Side-chain changes in a minibinder against an anti-sigma factor antagonist

The target is an anti-sigma factor antagonist from Mycobacteriales.

Target sequence: MSVAENSTDSFRVDTELQNGAAILTVVGELDLATAPILQDAVDAVRGEATEALVVDLTGVEFLASAGMTVLVQSHQSVPDGVVFSVVATGAATARPLQLVGLDETFPIHASRQDALAATGDARRSDFA

Starting binder sequence: SPEVKEQATSLLDQLAAAREAGDKKEIIRVKAAIVRLMATAGPDPREGDAEVMAILEEYLAKHQ

The predicted pose of the binder on its target:
């Protein structure tokens, strides 16, 4: 599915819609300069994310606190019944999220497939 | 910065208390506050991130 892109020369957010899931694939450095681009992409797709909002950070080379702010705000903004989750595996993304404890606040999956498999149910999470 | 360390430590104590109480809304609020502290800890965002991350690591080592 062809979707709108938010980007700069070295930073991009690609949006996909799949069966009520909105998947945002982030590429580049997610920092103070680029976090607003991700925020705009989240705002643009949130009304179409009826089951899930997935932010895929596997293409992110650096994750700053400004990017984490967007993730926390996005998690807080999804309606009841919509699962917010993140895909992150590397030291640039998963480790900083774990250190601040956000892996306990929303699911962080190793792959997009795992994140989508987890979204069939708007159940409560042990995460907080 | 002693001010940043004091603020980070206070938030970590609040987080520990919220976890003990099982207060999920408070846990999320405090985590968001930690992230905001990282973003505002100094004029250089990378410096603020690094300073707060080091404080988090030190705190966790003492309180495991």
């Amino acid at each position: 599915m062809s979707v709108a892109e938010n980007s700069t020369d070295s930073f991009r957010v690609d949006t996909e819609l799949q069966n009520g899931a909105a998947i945002l694939t982030v590429v580049g450095e997610l920092d103070l300069a680029t976090a607003p681009i991700l925020q705009d992409a989240v705002d643009a797709v949130r009304g179409e994310a009826t089951e899930a909002l997935v932010v895929d950070l596997t293409g992110v080379e650096f994750l700053a606190s400004a990017g984490m702010t967007v993730l926390v705000q996005s998690h807080q903004s999804v309606p009841d019944g919509v699962v917010f989750s993140v895909v992150a595996t590397g030291a640039a993304t998963a480790r900083p999220l774990q250190l601040v404890g956000l892996d306990e606040t929303f699911p962080i999956h190793a792959s997009r497939q795992d994140a989508l498999a987890a979204t069939g149910d708007a159940r409560r999470s042990d995460f907080a | 910065s002693p001010e940043v360390k004091e603020q980070a430590t206070s938030l970590l104590d609040q987080l520990a208390a919220a976890r003990e109480a099982g207060d999920k809304k408070e846990i999320i609020r405090v985590k968001a506050a930690i992230v905001r502290l990282m973003a505002t800890a100094g004029p250089d965002p990378r410096e603020g991130d690094a300073e707060v991350m080091a404080i988090l690591e030190e705190y966790l080592a003492k309180h495991q």

Every structure described here, and every gain, loss or lack of effect, is computed rather than measured.

1. The first candidate carries Leu56Asn, in helix 3 of the binder, where the leucine rests against target Leu99. The Leu56Asn variant is predicted to bind far less strongly than the starting design, which is retained. It has no reliable bound structure, so its contacts cannot be read. Asparagine is about as large as leucine but polar, and probably makes a poor partner for a hydrocarbon side chain.

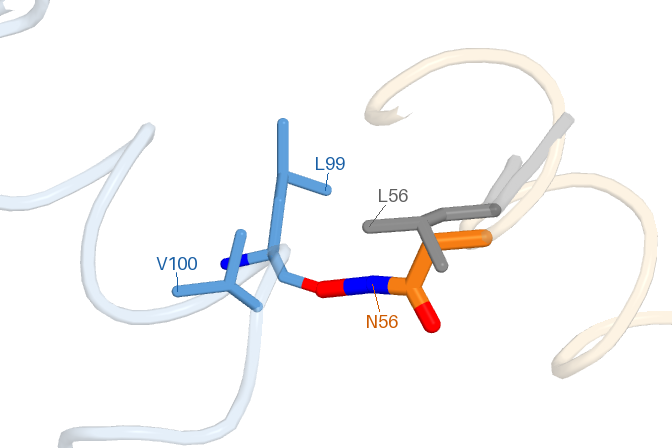
Leu56Asn beside target Leu99 and Val100, with the old side chain in gray, the new one in orange and target residues in blue. These views use one predicted model apiece and draw its polar contacts as dashes; the discussion ignores those that don't recur across predictions.

2. Leu60Ala shortens a side chain one turn farther along helix 3, which only grazes target Leu99. The change is expected to leave complex formation about the same, and it is not kept. Ala60 makes no lasting contact, and binder Arg46 loses its packing against target Phe62. So marginal a leucine presumably has little to contribute.

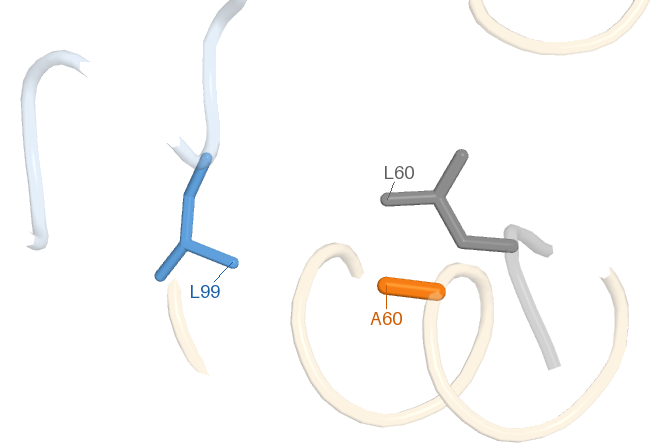
Leu60Ala beside target Leu99.

3. Ile27Phe + Met53Ser alters two binder helices: Ile27 in helix 2 lies against target Ala128, and Met53 in helix 3 covers target Pro96 and Leu99. The computed consequence is that binding worsens, so the starting design stands. The candidate cannot be placed on the target with confidence. Serine may leave a nonpolar patch uncovered, or phenylalanine may be too bulky, but this pair cannot separate the two effects.

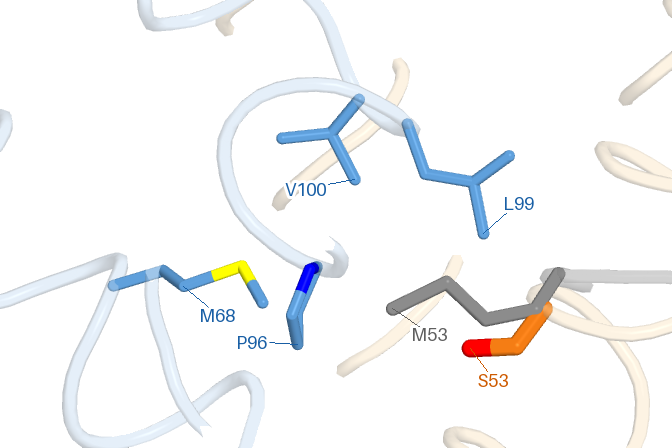
Met53Ser with target Met68, Pro96, Leu99 and Val100.

4. Ala32Met lengthens a helix 2 residue that scarcely reaches target Val72. Predicted binding goes up, and this becomes the best design so far. Met32 lies against target Thr69 and Val72, while binder Val35 gives up its packing with Thr69 and binder Asp49 its packing with target Ser65. In this setting, the longer side chain probably covers surface that alanine leaves open.

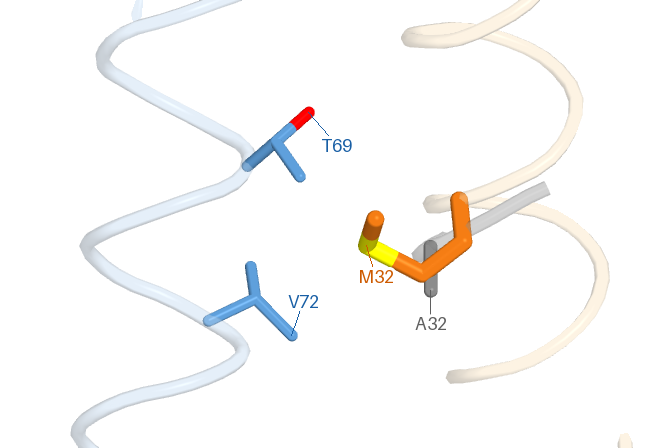
Ala32Met beside target Thr69 and Val72.

5. Arg19Lys exchanges one basic residue for another in helix 1, where the arginine forms a salt bridge with target Glu104. When it is applied, modelled binding should persist almost unchanged, and Arg19 stays. Lysine makes the same salt bridge, which suggests that either positive group serves. Binder Lys31 also gains contacts with target Leu102 and the Ala128 backbone, to no evident benefit.

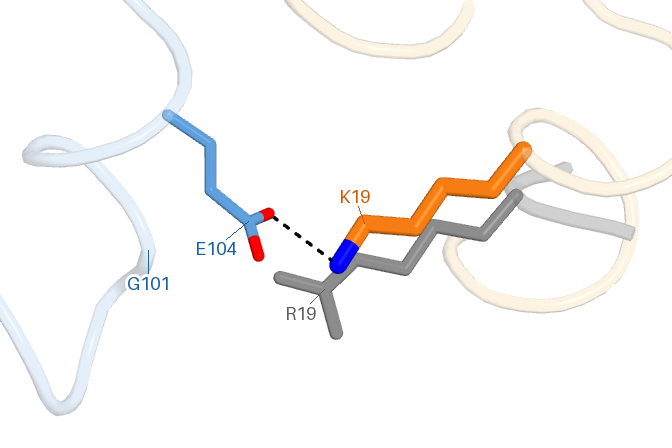
Arg19Lys with target Gly101 and Glu104.

6. Met32Val + Glu57Tyr replaces the methionine lying on target Thr69 and Val72, along with a helix 3 glutamate that pairs with target Arg95 and touches Leu99. The pair is predicted to be far looser than the best design so far and is dropped. Val32 hardly reaches Val72, while Tyr57 stays on Leu99 and offers Arg95 a hydrogen bond in place of the salt bridge. The lost charge pairing, the shorter reach or both could be responsible.

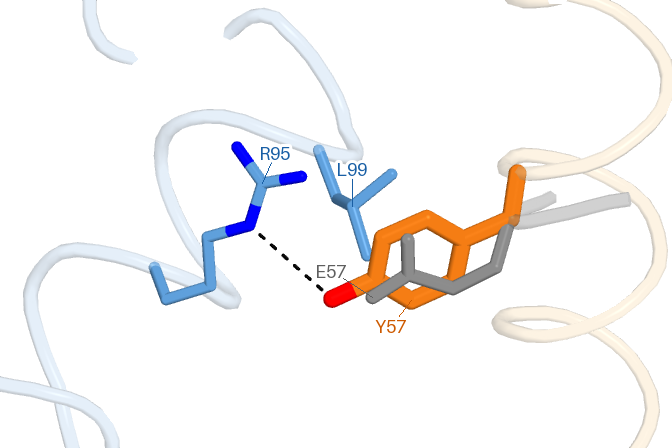
Glu57Tyr beside target Arg95 and Leu99.

7. Met53Leu changes the helix 3 residue that covers target Pro96 and Leu99. The Met53Leu variant is expected to bind more strongly, and the change is carried forward with Met32. Leucine touches the same residues, so the contacts alone do not explain the gain. It may fit the patch more closely, or, having fewer rotatable bonds, lose less freedom when buried.

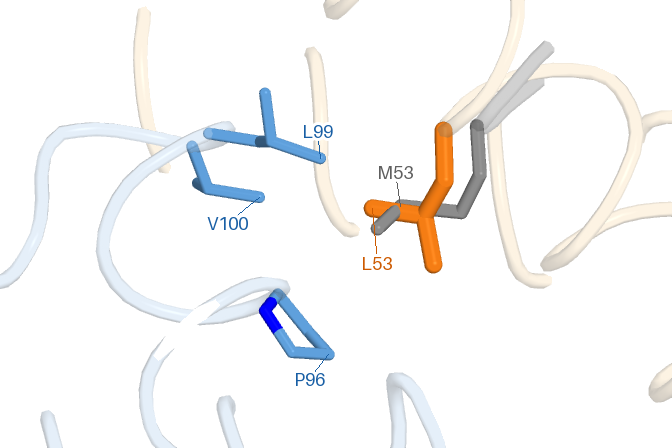
Met53Leu with target Pro96, Leu99 and Val100.

8. Leu53Ser puts a small hydroxyl-bearing side chain where that leucine meets target Pro96 and Leu99. In the prediction it disfavors complex formation, so Leu53 remains. Ser53 only brushes Leu99 and no longer covers Pro96. The order of leucine, then methionine, then serine suggests that this patch needs a nonpolar side chain large enough to span it.

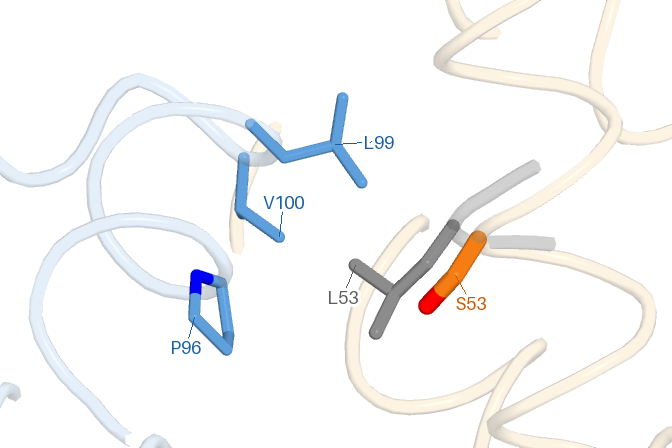
Leu53Ser with target Pro96, Leu99 and Val100.

9. Asp49Glu + Leu56Ile makes two changes in helix 3. Asp49 touches target Ala64 and hydrogen-bonds to the backbone and side chain of Ser65, while Leu56 now sits against target Leu99 and Val100. For this pair, computed binding improves, and both changes are kept. Glu49 lies against target Phe62 and Ala64 and retains the bond to the Ser65 backbone, while Ile56 contacts only Leu99. Longer reach at 49 or a better-fitting shape at 56 might help, but this candidate cannot assign the credit.

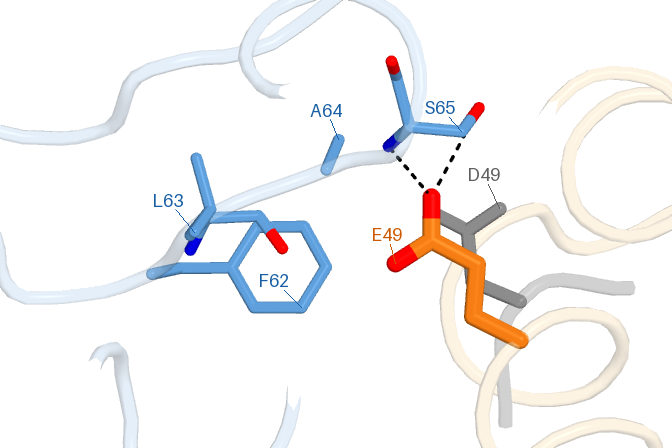
Asp49Glu with target Phe62, Leu63, Ala64 and Ser65.

10. Val35Leu adds a carbon to a helix 2 side chain resting on target Ser65 and Met68. Modelled binding goes up, and Leu35 joins the best design so far. The leucine keeps both partners and extends to target Val100. The binder backbone at Leu35 and Ala39 now hydrogen-bonds to Ser65, although binder Met38 leaves Met68. The gain plausibly comes from filling the nonpolar space between Met68 and Val100.

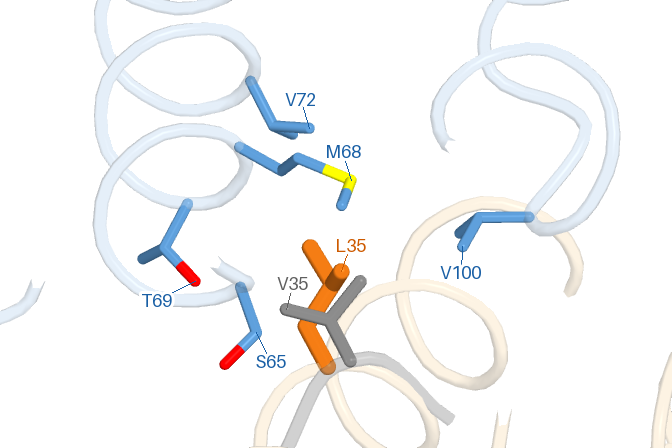
Val35Leu among target Ser65, Met68, Thr69, Val72 and Val100.

11. Met32Val now appears alone, at a stage when the methionine contacts only target Val72. When it is applied, predicted affinity should stay about level, and Met32 is retained. Valine again barely reaches Val72. This points toward Glu57Tyr as the cause of the loss in candidate 6, but the binder has changed since then, and nearby Leu35 may have made length at 32 less important.

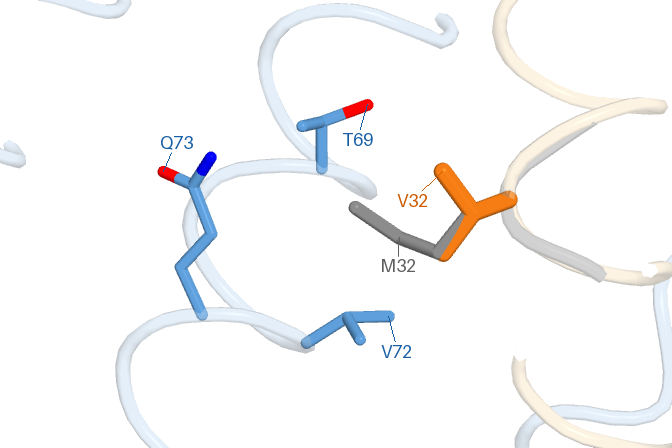
Met32Val with target Thr69, Val72 and Gln73.

12. Glu49Asp shortens a side chain that currently touches target Ala64 and Ser65 and hydrogen-bonds to both the backbone and the hydroxyl of that serine. The candidate is computed to be much like the best design so far, which keeps Glu49. Aspartate makes the same contacts, though the backbone bonds from binder Leu35 and Ala39 to Ser65 disappear. Those bonds therefore seem dispensable, and Leu56Ile becomes the likelier source of the gain in candidate 9.

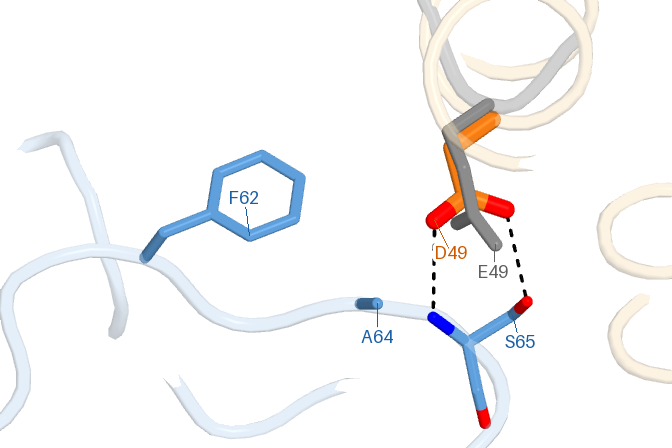
Glu49Asp with target Phe62, Ala64 and Ser65.

13. Gln7Glu + Met32Leu changes a helix 1 residue with no stable target contact, together with the methionine on target Val72. This variant is predicted to bind about as strongly, and neither change is kept. Glu7 also stays clear of the target, and Leu32 takes over the contact with Val72. At this stage, position 32 appears to accept several nonpolar side chains.

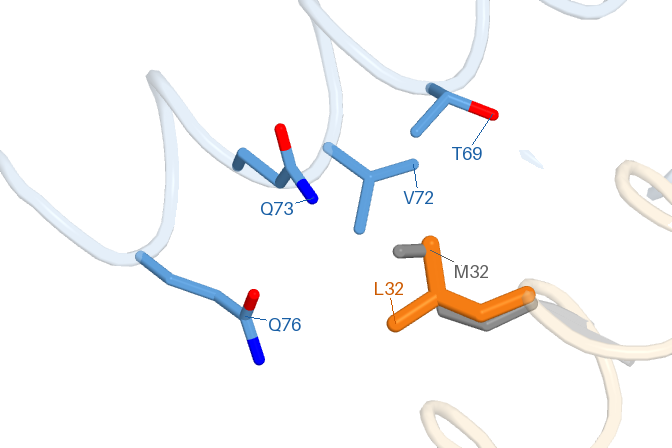
Met32Leu with target Thr69, Val72, Gln73 and Gln76.

14. Leu35Phe + Met38Tyr places aromatic rings on neighboring turns of helix 2. Leu35 contacts target Ser65, Met68 and Val100, and Met38 also leans on Ser65. The pair is expected to strongly disfavor complex formation and is discarded. No dependable bound arrangement emerges. The rings may be too large for this closely packed region, although either change alone could account for the loss.

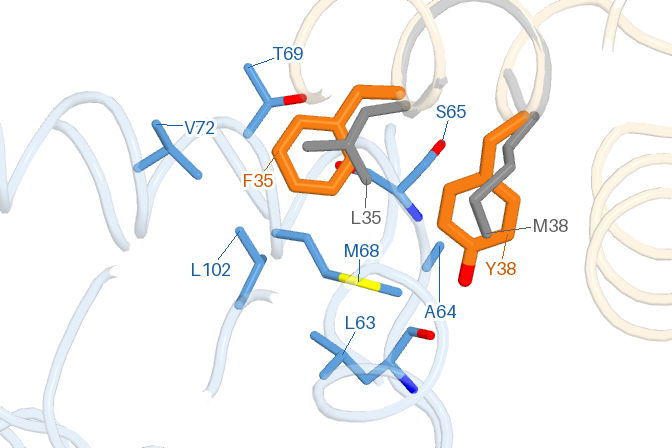
Leu35Phe + Met38Tyr laid onto the earlier design's pose, with target residues including Ser65, Met68, Thr69 and Leu102.

15. Met38Glu introduces a negative charge where the binder's methionine leans on target Ser65. The consequence in the model is that binding worsens greatly, so Met38 stays. Glu38 still touches Ser65, and binder Ala39 loses its backbone bond to that serine, a loss tolerated in candidate 12. The contacts thus explain little. A likely cost is stripping water from a carboxylate close to the target's nonpolar Met68 and Val100, with no positive partner to compensate.

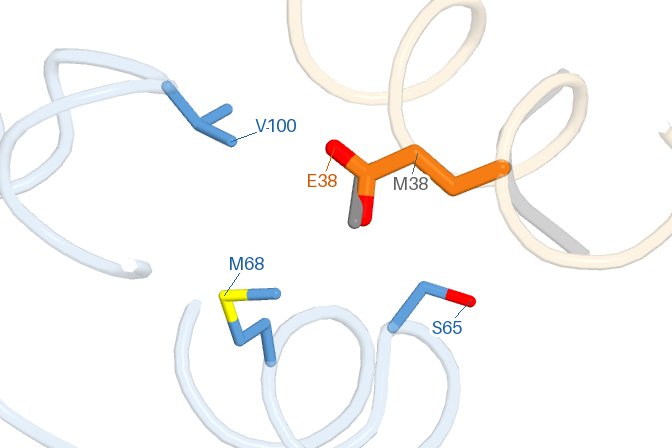
Met38Glu with target Ser65, Met68 and Val100.

16. Ile27Met + Glu49Gln replaces a helix 2 isoleucine that by now has no lasting target contact, and the glutamate that engages target Ala64 and Ser65. Predicted binding rises, and both changes are adopted. Met27 reaches target Ala128, while Gln49 rests on Ala64 and hydrogen-bonds to the target backbone at Leu63 and Ser65. Binder Lys31 and Met38 gain contacts with target Leu102 and Val100, respectively, and the binder's Ala39 bond is lost. An amide can donate as well as accept hydrogen bonds, which may suit this loop, but its effect cannot be separated from that of Met27.

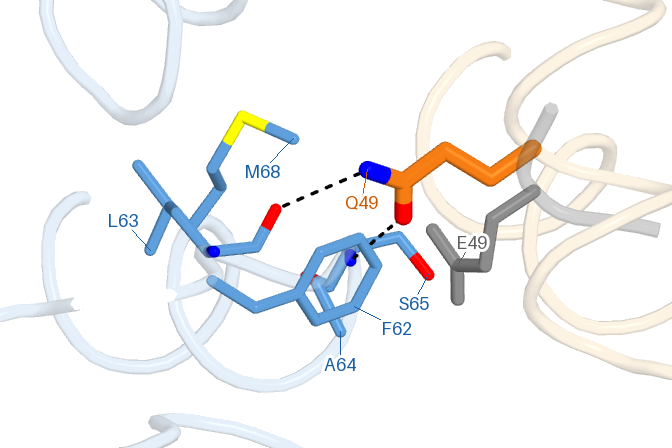
Glu49Gln with target Phe62, Leu63, Ala64, Ser65 and Met68.

17. Lys31Gln changes a helix 2 lysine that forms a salt bridge with target Glu104, lies along Gly101 and Leu102, and hydrogen-bonds to Thr105 and the backbones of Gly101 and Ala128. When it is applied, binding is expected to hold about steady, and Lys31 is retained. Glutamine loses the salt bridge and the Ala128 bond, but keeps the other hydrogen bonds and settles against target Val100 and Leu102. Binder Arg19 and Met27 gain packing with Glu104, and Met32 with target Thr69, which may offset the losses.

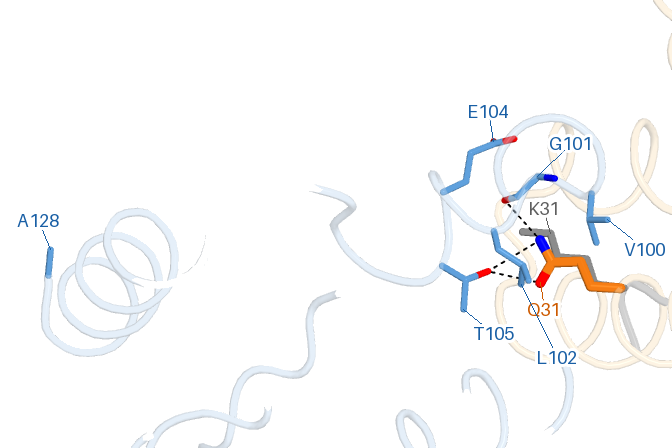
Lys31Gln with target Val100, Gly101, Leu102, Glu104, Thr105 and Ala128.

18. Met38Asn + Gln49Val shortens two binder side chains: Met38, on target Ser65 and Val100, and Gln49, which touches target Ala64 and bonds to the backbone on either side of it. The candidate is predicted to be far looser than the best design so far and is set aside. Asn38 and Val49 each merely graze Ser65. Losing nonpolar cover and backbone hydrogen bonds together probably explains the drop, though the share of each is unknown.

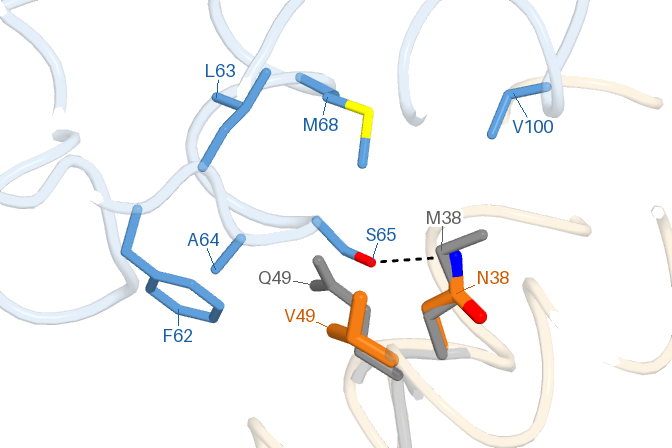
Met38Asn + Gln49Val with target Phe62, Leu63, Ala64, Ser65, Met68 and Val100.

The best design overall is candidate 16, which is predicted to bind far better than the start and has a confidently modelled interface. It carries Ile27Met + Ala32Met + Val35Leu + Asp49Gln + Met53Leu + Leu56Ile.

Final binder sequence: SPEVKEQATSLLDQLAAAREAGDKKEMIRVKMAILRLMATAGPDPREGQAEVLAIIEEYLAKHQ

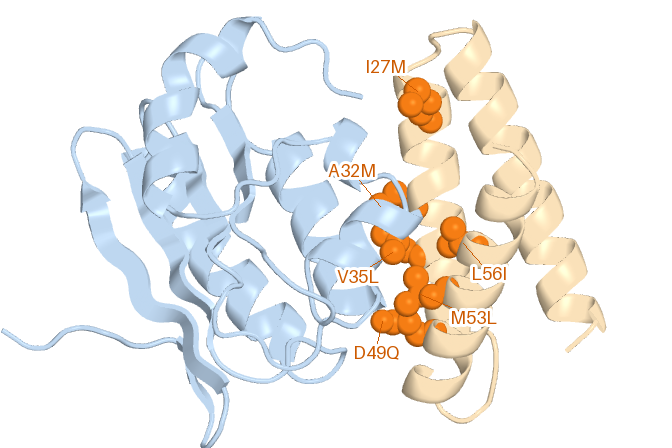
The whole final complex, with the target in pale blue, the binder in pale orange and the side chains that differ from the start as orange spheres.

Against this target, the predictions favor a center of medium-sized nonpolar side chains on binder helices 2 and 3. Leu35 and Met38 cover the target around Ser65, Met68 and Val100, Leu53 covers target Pro96 and Leu99, and Ile56 adds to the contact with Leu99. The leucines at 35 and 53 each improve predicted binding as single changes. So does methionine in place of alanine at 32, facing target Val72, although valine or leucine does about as well there in later designs.

Around that center, the favored design has polar groups matched to the target. Binder position 49 hydrogen-bonds to the target backbone near Ser65, which aspartate, glutamate and glutamine can all do; glutamine together with Met27 fares best. Binder Arg19 and Lys31 pair with target Glu104, Lys24 with target Asp126, Arg46 with target Glu29, and Glu57 with target Arg95. Lysine is tolerated at 19 and glutamine at 31, while positions 24 and 46 are untested, as is Ile28, which lies on target Thr105 and Ala128.

The predictions most clearly disfavor polar or charged replacements in the binder's nonpolar center: glutamate at 38, serine at 53 and asparagine at 56. Evidence from paired changes also argues against aromatic rings at 35 and 38 together, against shortening 38 and 49 together, and, less directly, against giving up the negative charge at 57.